The target is a single-strand binding protein family protein from Rhodobacterales, or possibly one domain of it: MKTFANYEIVGRVGQLKEGNGVLRITIAAEYGRKDNNGTFQSKPFWNEVNIWNENVIKWAKENVGPGDIVRSVGTIRQEQWEDPRTGETRYGVTLSSESFDNYSHEVRRQVARQAG

The starting design is a 75-residue minibinder: ESEEERRRRIRREFLRIYRRLKAKLDAYIRRGGITRKERYALYGELYQAYPKFDDSGFPDLAQMIYKLMQQVYQL

Predicted complex (target, then binder):
């Protein structure tokens, strides 16, 4: 039987951090609800995705920045380790991107060509 | 310094940060546009401020920052 765990995020980039052969990008998506007055309130949350593919890393470093609207699809893994200094068990969720698109780059290019 | 005094001092500092970032945004709006480099820099500053305000117990100020971030989308 084939099994899998996947994610899809469409949202705005917070920051990019590169190190040790991986590019880590935070992506904000909104969680929203109505308050007591019926007014919709939204709150962003950032999820960190990991890009391991060398060619995609190169492209993203040149083409992705804070505030861009992007789409990332990939795999989910919960990982566990112990902090070697404290002995505490720590958990993290790793999102590994298999598909990454920048919608803001295309939109901004189209707008610039039309205006200019 | 009491907890209440410390909280008021931190709130004033965060409001100063908010006003500076809003002034930058308003200036780009008056100019009629923003370069990609300018947008990345401004959004990056807003990204640093949002969780700092929210994690420090000022979700109202964090929401004000988020509204600026949403306006940057329109530039």
């Amino acid at each position: 039987m084939k099994t899998f765990a996947n994610y899809e995020i469409v949202g705005r980039v917070g920051q990019l951090k590169e190190g040790n052969g991986v590019l880590r990008i935070t992506i904000a998506a909104e969680y929203g609800r109505k308050d007591n007055n019926g007014t919709f309130q939204s709150k962003p949350f950032w999820n960190e995705v990991n890009i391991w593919n060398e060619n995609v890393i190169k492209w993203a470093k040149e083409n992705v920045g804070p505030g861009d609207i992007v789409r990332s699809v990939g795999t989910i893994r919960q990982e566990q380790w112990e902090d070697p200094r404290t002995g505490e068990t720590r958990y993290g969720v790793t999102l590994s991107s298999e598909s990454f698109d920048n919608y803001s780059h295309e939109v901004r290019r189209q707008v610039a060509r039309q205006a200019g | 310094e009491s907890e209440e005094e410390r909280r008021r001092r931190i709130r004033r500092e965060f409001l100063r940060i908010y006003r500076r970032l809003k002034a930058k945004l308003d200036a780009y709006i008056r100019r009629g546009g923003i370069t990609r480099k300018e947008r990345y820099a401004l959004y990056g500053e807003l990204y640093q401020a949002y969780p700092k305000f929210d994690d420090s117990g000022f979700p109202d100020l964090a929401q004000m920052i988020y509204k600026l971030m949403q306006q940057v989308y329109q530039l």

The site centres on the target's strands around Trp46, with Arg12, Gln15, Glu30, Lys43 and Pro44 also exposed to the binder. It extends across the stretch from Gly65 to Asp68 to a helix bearing Arg108. The binder meets this surface with its second and third helices.

All structures and binding effects here are computed, not measured. Each variant is made from, and compared with, the best design so far, called the parent sequence.

## Variant 1

For Tyr50 to Asn with Tyr66 to His, the model expects binding to fall sharply. In the parent, Tyr50 rests on the target's Pro44 and Trp46, while Tyr66 lies against Pro44 and hydrogen-bonds to Glu30. The variant has no reliable bound structure. Shrinking both rings together may leave too little packing in this background, and the parent stays.

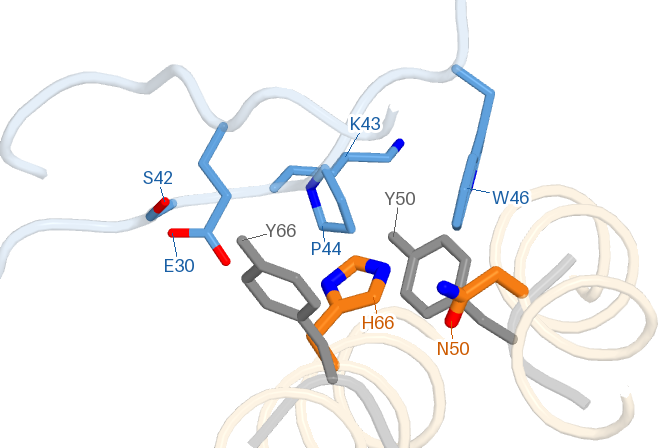
Tyr50 to Asn and Tyr66 to His near the target's Glu30, Pro44 and Trp46, with old side chains gray, new ones orange and target residues blue. Throughout, dashed lines are the polar contacts of just the one model drawn; the text goes by what most predictions agree on, which may be fewer bonds.

## Variant 2

With Arg39 to Tyr and Tyr66 to Asp, predicted binding falls far short of the parent's, and no clear placement emerges. Arg39 forms a salt bridge with the target's Asp68, which tyrosine cannot keep. Aspartate at 66 would bring a negative charge toward the target's Glu30. Either could be responsible, and both are dropped.

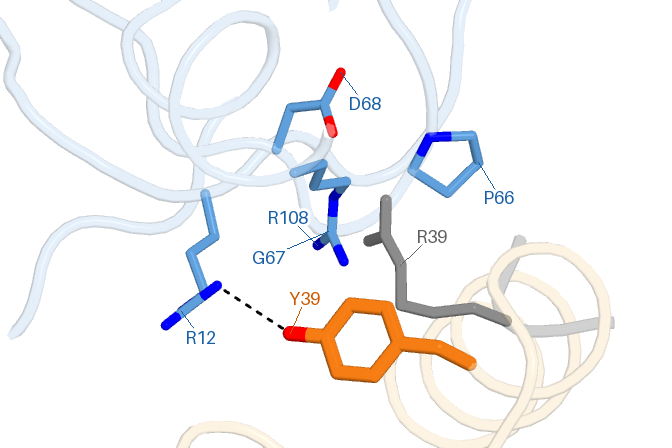
Arg39 to Tyr near the target's Asp68 and Arg108.

## Variant 3

After Tyr47 to His, Tyr50 to Phe and Tyr66 to Phe, the predicted affinity is lower. The lost hydroxyls of Tyr47 and Tyr66 are the natural partners for the parent's hydrogen bonds to the target's Thr26 and Glu30. The variant's position is uncertain, however, so the cost cannot be assigned to either. The parent is kept.

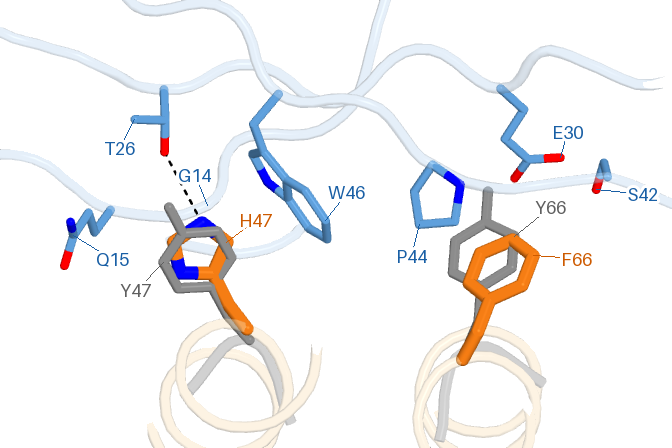
Tyr47 to His and Tyr66 to Phe, with the target's Thr26, Glu30, Pro44 and Trp46.

## Variant 4

The computed verdict on Tyr47 to Ala, Gln48 to Lys and Pro51 to Met is improved binding. Ala47 still touches the target's Gly14 and Trp46, but gives up the tyrosine's contact with Gln15 and hydrogen bond to Thr26. Lys48 lies against Gln15, which Gln48 only grazed. Met51 reaches both Gln15 and Trp46, where proline made no lasting contact.

Elsewhere, the binder's Tyr43 gains contact with the target's Arg12, and its Asp54 loses a salt bridge to Lys43. A smaller residue at 47 may let the longer neighbours settle in, and removing proline may steady the helix. The three substitutions pass together into the new parent.

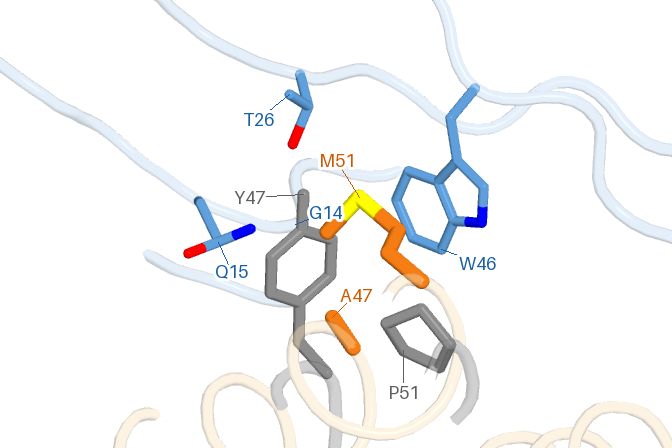
Tyr47 to Ala and Pro51 to Met beside the target's Gly14, Gln15, Thr26 and Trp46.

## Variant 5

Predicted binding after Leu15 to Glu, Lys37 to Glu and Met51 to Asn is reduced. Binder positions 15 and 37 stay clear of the target. Asn51 touches the target's Trp46 and adds a hydrogen bond to it, but no longer reaches Gln15. That bond may be a poor trade for methionine's broader packing, although the two glutamates could also matter. None is retained.

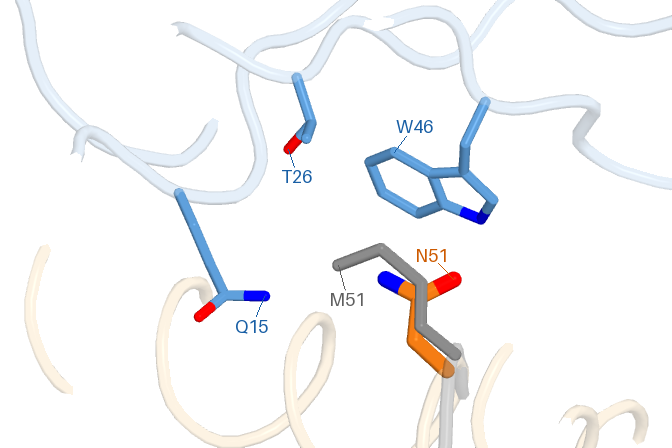
Met51 to Asn near the target's Gln15, Thr26 and Trp46.

## Variant 6

For Tyr50 to Met with Met51 to Trp, the model expects a steep drop in binding and finds no dependable arrangement. Both parent residues rest on the target's Trp46. A rigid indole at 51 may not fit where flexible methionine does, but the neighbouring substitution clouds that reading. The parent stands.

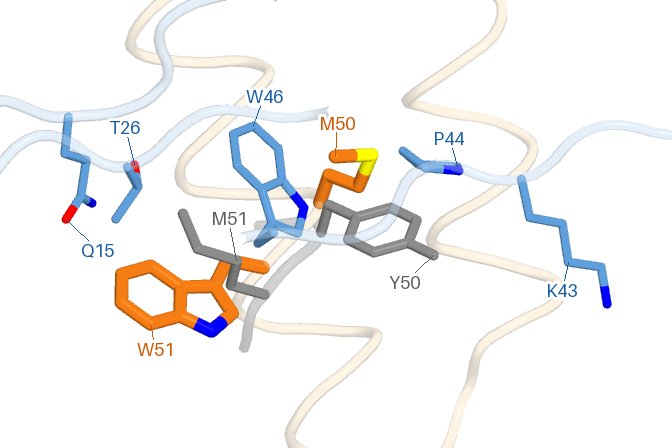
Tyr50 to Met and Met51 to Trp around the target's Gln15, Pro44 and Trp46.

## Variant 7

The variant with Ala47 to Ile, Tyr50 to Leu and Tyr66 to Phe is predicted to underperform the parent by a wide margin. Branched isoleucine may crowd the target's Gly14 and Trp46, leucine replaces a ring lying on Pro44 and Trp46, and phenylalanine cannot hydrogen-bond to Glu30. Without a trustworthy complex, these remain possibilities. The set is discarded.

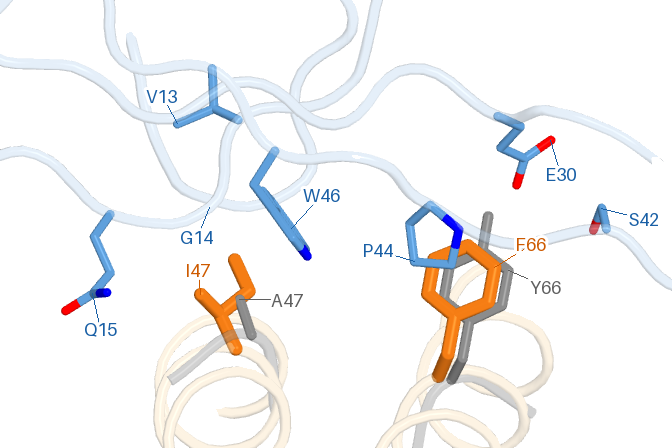
Ala47 to Ile and Tyr66 to Phe, laid onto the parent's pose, with the target's Gly14, Glu30, Pro44 and Trp46.

## Variant 8

After Arg36 to Tyr and Tyr40 to Glu, the modelled affinity is much lower, and the binder's placement is unresolved. Arg36 lies against the target's Arg108 despite their like charges. Tyr40 covers the target's Gly65, Pro66 and Asp68 and hydrogen-bonds to Asp68 and Arg108. Glutamate would remove that flat cover and set an acid beside Asp68, a plausible source of the loss. The parent is unchanged.

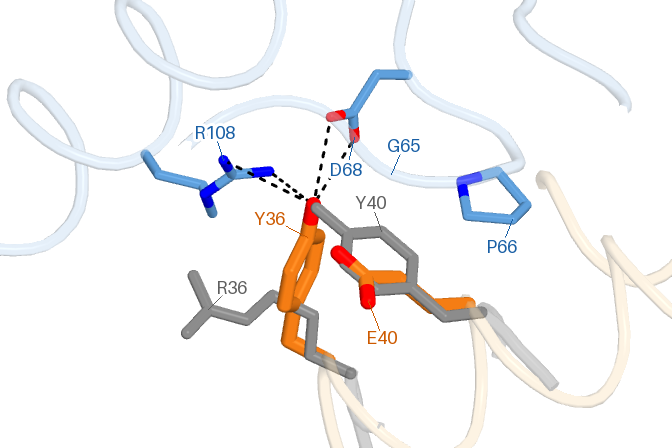
Arg36 to Tyr and Tyr40 to Glu by the target's Gly65, Pro66, Asp68 and Arg108.

## Variant 9

The model's verdict on Tyr50 to Asn with Tyr73 to Glu is improved binding. Asn50 exchanges packing on the target's Pro44 and Trp46 for a hydrogen bond to Trp46. Glu73 still lies along the target's Arg12 and now forms a salt bridge with it. The binder's Asp54 also regains its bridge to Lys43, and its Arg36 touches the target's His105.

Asn50 was part of the large predicted loss in variant 1. Here Tyr66 remains and Met51 supplies packing on Trp46, which may make the ring at 50 dispensable. This pair defines the new parent.

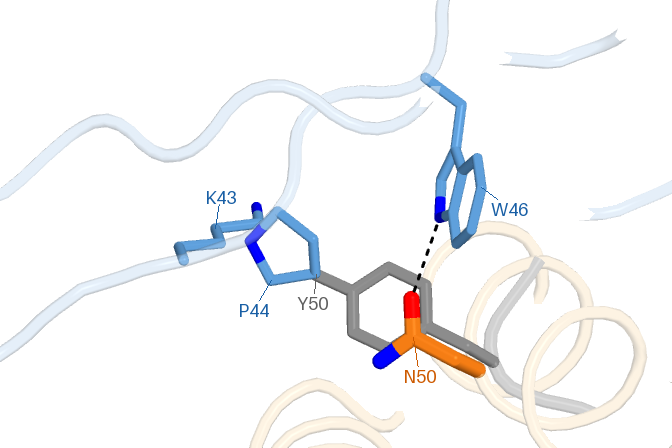
Tyr50 to Asn beside the target's Lys43, Pro44 and Trp46.

## Variant 10

Predicted binding after Phe53 to Ala, Ile65 to Val and Tyr66 to His is improved. Positions 53 and 65 make no persistent target contact, so any effect of theirs is probably indirect. His66 keeps the hydrogen bond to the target's Glu30 and the contact with Pro44, while its other packing shifts from Glu30 to Ser42. The binder's Gln63 loses its bond to the Ser42 backbone, and Glu73 comes close to the like-charged Glu30.

All three are carried forward. The parent now holds both substitutions of variant 1, showing how strongly their predicted effect depends on the surrounding sequence.

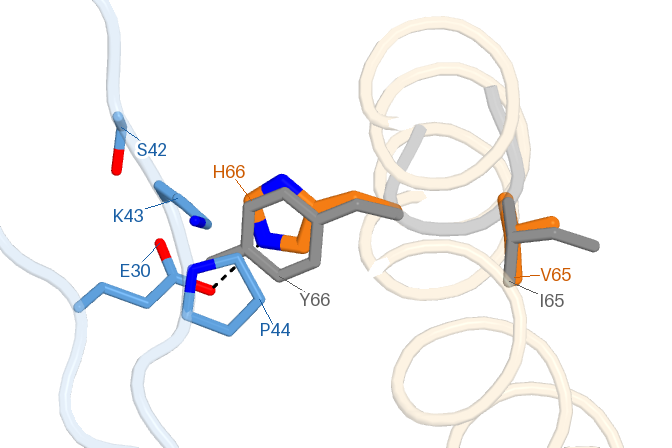
Ile65 to Val and Tyr66 to His, with the target's Glu30, Ser42 and Pro44.

## Variant 11

For Asp54 to Glu, Ser56 to Asp and Gln74 to Ala, the model expects binding to hold about level. Glu54 makes the same salt bridge with the target's Lys43, suggesting that the flexible lysine accommodates either acid. Positions 56 and 74 remain outside the interface. The parent is retained.

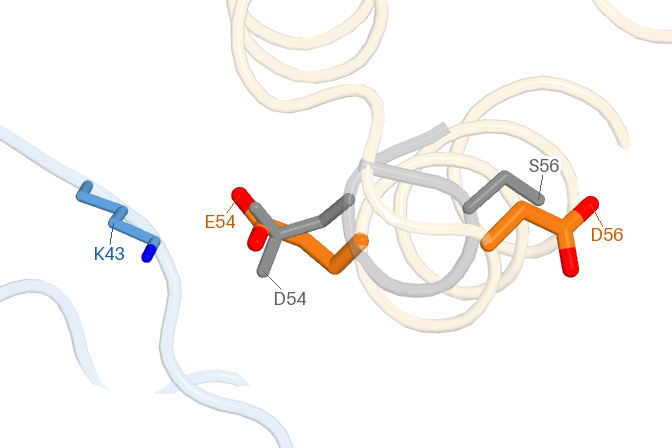
Asp54 to Glu and Ser56 to Asp, with the target's Lys43.

## Variant 12

With Tyr43 to Met and Met51 to Lys, the variant greatly underperforms the parent in predicted binding and has no settled placement. Tyr43 lies on the target's Pro66 and Gly67, a surface suited to a flat ring. Lysine at 51 would put a charge where methionine covers the target's Gln15 and Trp46. Both patches may suffer, and neither substitution is kept.

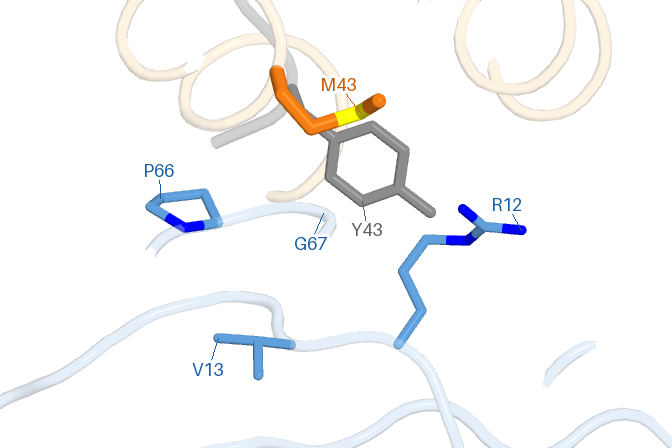
Tyr43 to Met near the target's Arg12, Pro66 and Gly67.

## Variant 13

After Arg7 to Lys and Ser56 to Asp, the predicted affinity is about the same. Neither position engages the target before or after, consistent with the neutral result. The parent remains in place.

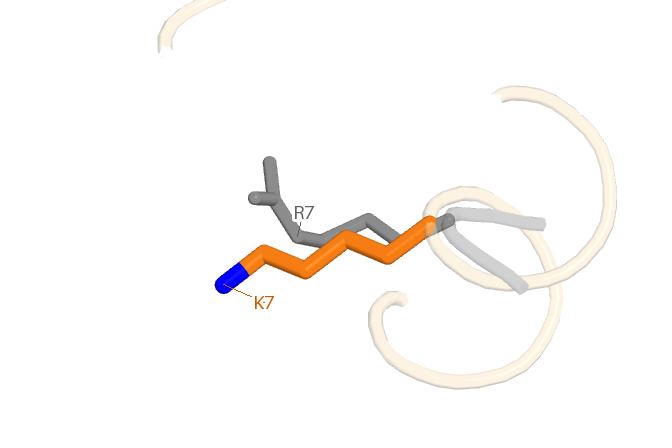
Arg7 to Lys, with no target residue close enough to be drawn.

## Variant 14

The computed verdict on Arg36 to Trp, Tyr43 to Met and Gln63 to Ser is greatly reduced binding, with no credible complex. In the parent, Arg36 sits near the target's Arg108, and Gln63 hydrogen-bonds to its Gln41, a distance serine may not span. The ring on the target's Pro66 and Gly67 is again removed, making Met43 a recurring suspect, though never tested alone. The variant is set aside.

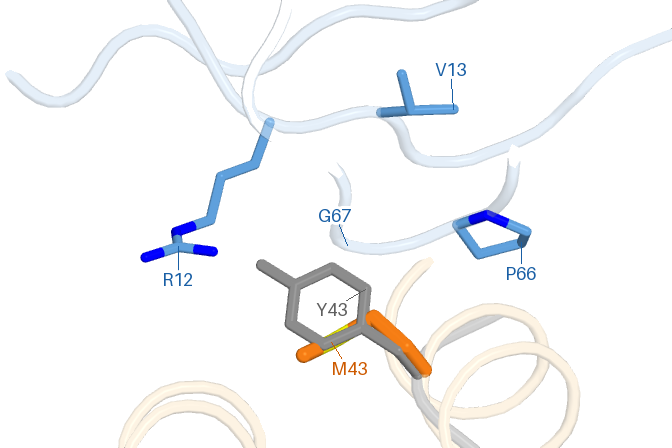
Tyr43 to Met, laid onto the parent's pose, near the target's Pro66 and Gly67.

## Variant 15

Predicted binding after Tyr40 to Leu and Met69 to Trp is far weaker, and the bound position is undetermined. Leucine cannot reproduce Tyr40's hydrogen bond to the target's Asp68. Tryptophan may be too bulky where Met69 meets the target's Trp46. The parent again stays.

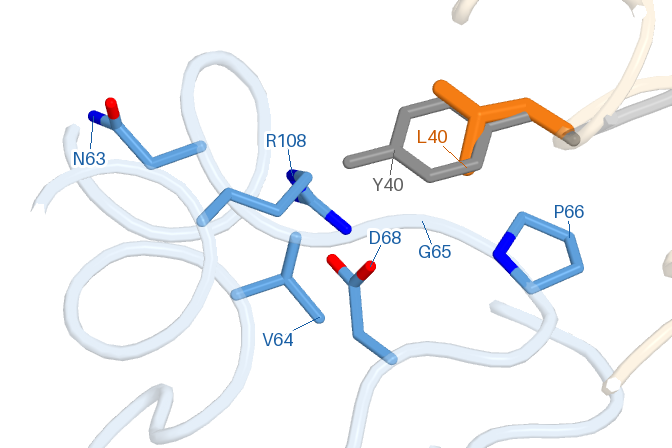
Tyr40 to Leu, laid onto the parent's pose, by the target's Gly65, Pro66 and Asp68.

## Variant 16

For Tyr40 to Gln, Tyr43 to Phe and Asn50 to Lys, the model expects a large fall in binding and cannot place the binder firmly. Glutamine can hydrogen-bond but lacks a ring to cover the target's Gly65 and Pro66. Phe43 keeps its ring, while Lys50 displaces the amide bonded to the target's Trp46. Their separate effects are unknown, and none is adopted.

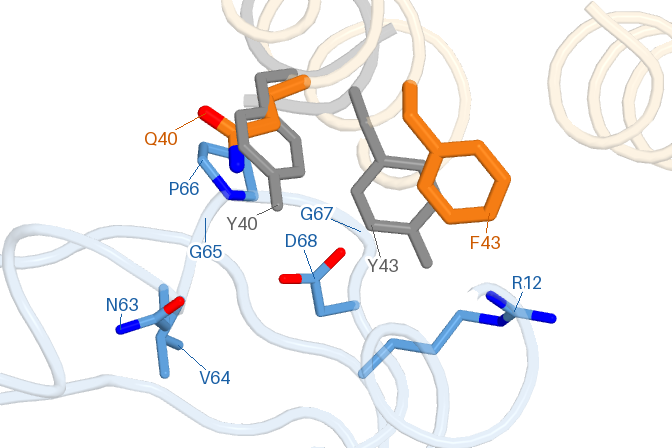
Tyr40 to Gln and Tyr43 to Phe along the target's Gly65, Pro66, Gly67 and Asp68.

## The final design

The best design is variant 10, which combines the substitutions of variants 4, 9 and 10. Its interface is modelled with confidence, and its predicted binding is far better than that of the starting design.

Its sequence is: ESEEERRRRIRREFLRIYRRLKAKLDAYIRRGGITRKERYALYGELAKANMKADDSGFPDLAQMVHKLMQQVEQL

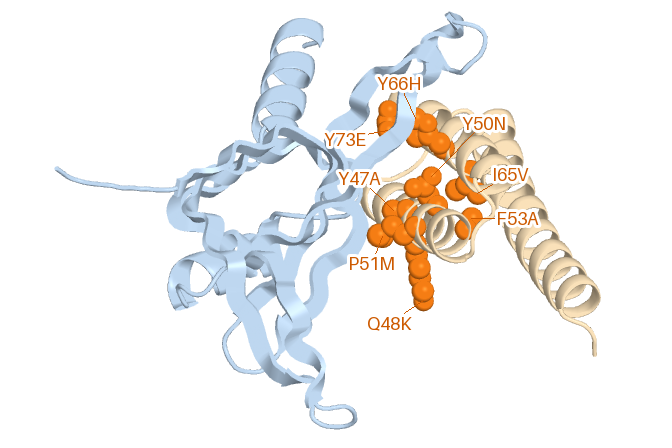
The final complex, with the target pale blue, the binder pale orange and side chains that differ from the start as orange spheres.

## What the target asks of a binder

The predictions favor modest or flexible side chains around the target's Trp46: alanine at binder position 47, methionines at 51 and 69, and a hydrogen-bonding asparagine at 50, with Lys48 against the target's Gln15. They also favor the binder's Tyr40 and Tyr43 over the target's stretch from Gly65 to Asp68. Every variant replacing either tyrosine fares far worse in the model.

The polar positions call for complementary partners. The binder's Glu73 pairs with Arg12, either acid at 54 with Lys43, and Gln63 with Gln41. At 66, a ring able to donate a hydrogen bond, histidine or tyrosine, suits the target's Glu30 and Pro44.

The predictions disfavor variants with tryptophan at 51 or 69, a charge at 51, an acid at 40 or 66, or phenylalanine at 66. Because substitutions always come in groups, these preferences are inferences, and any of them may shift with the rest of the sequence.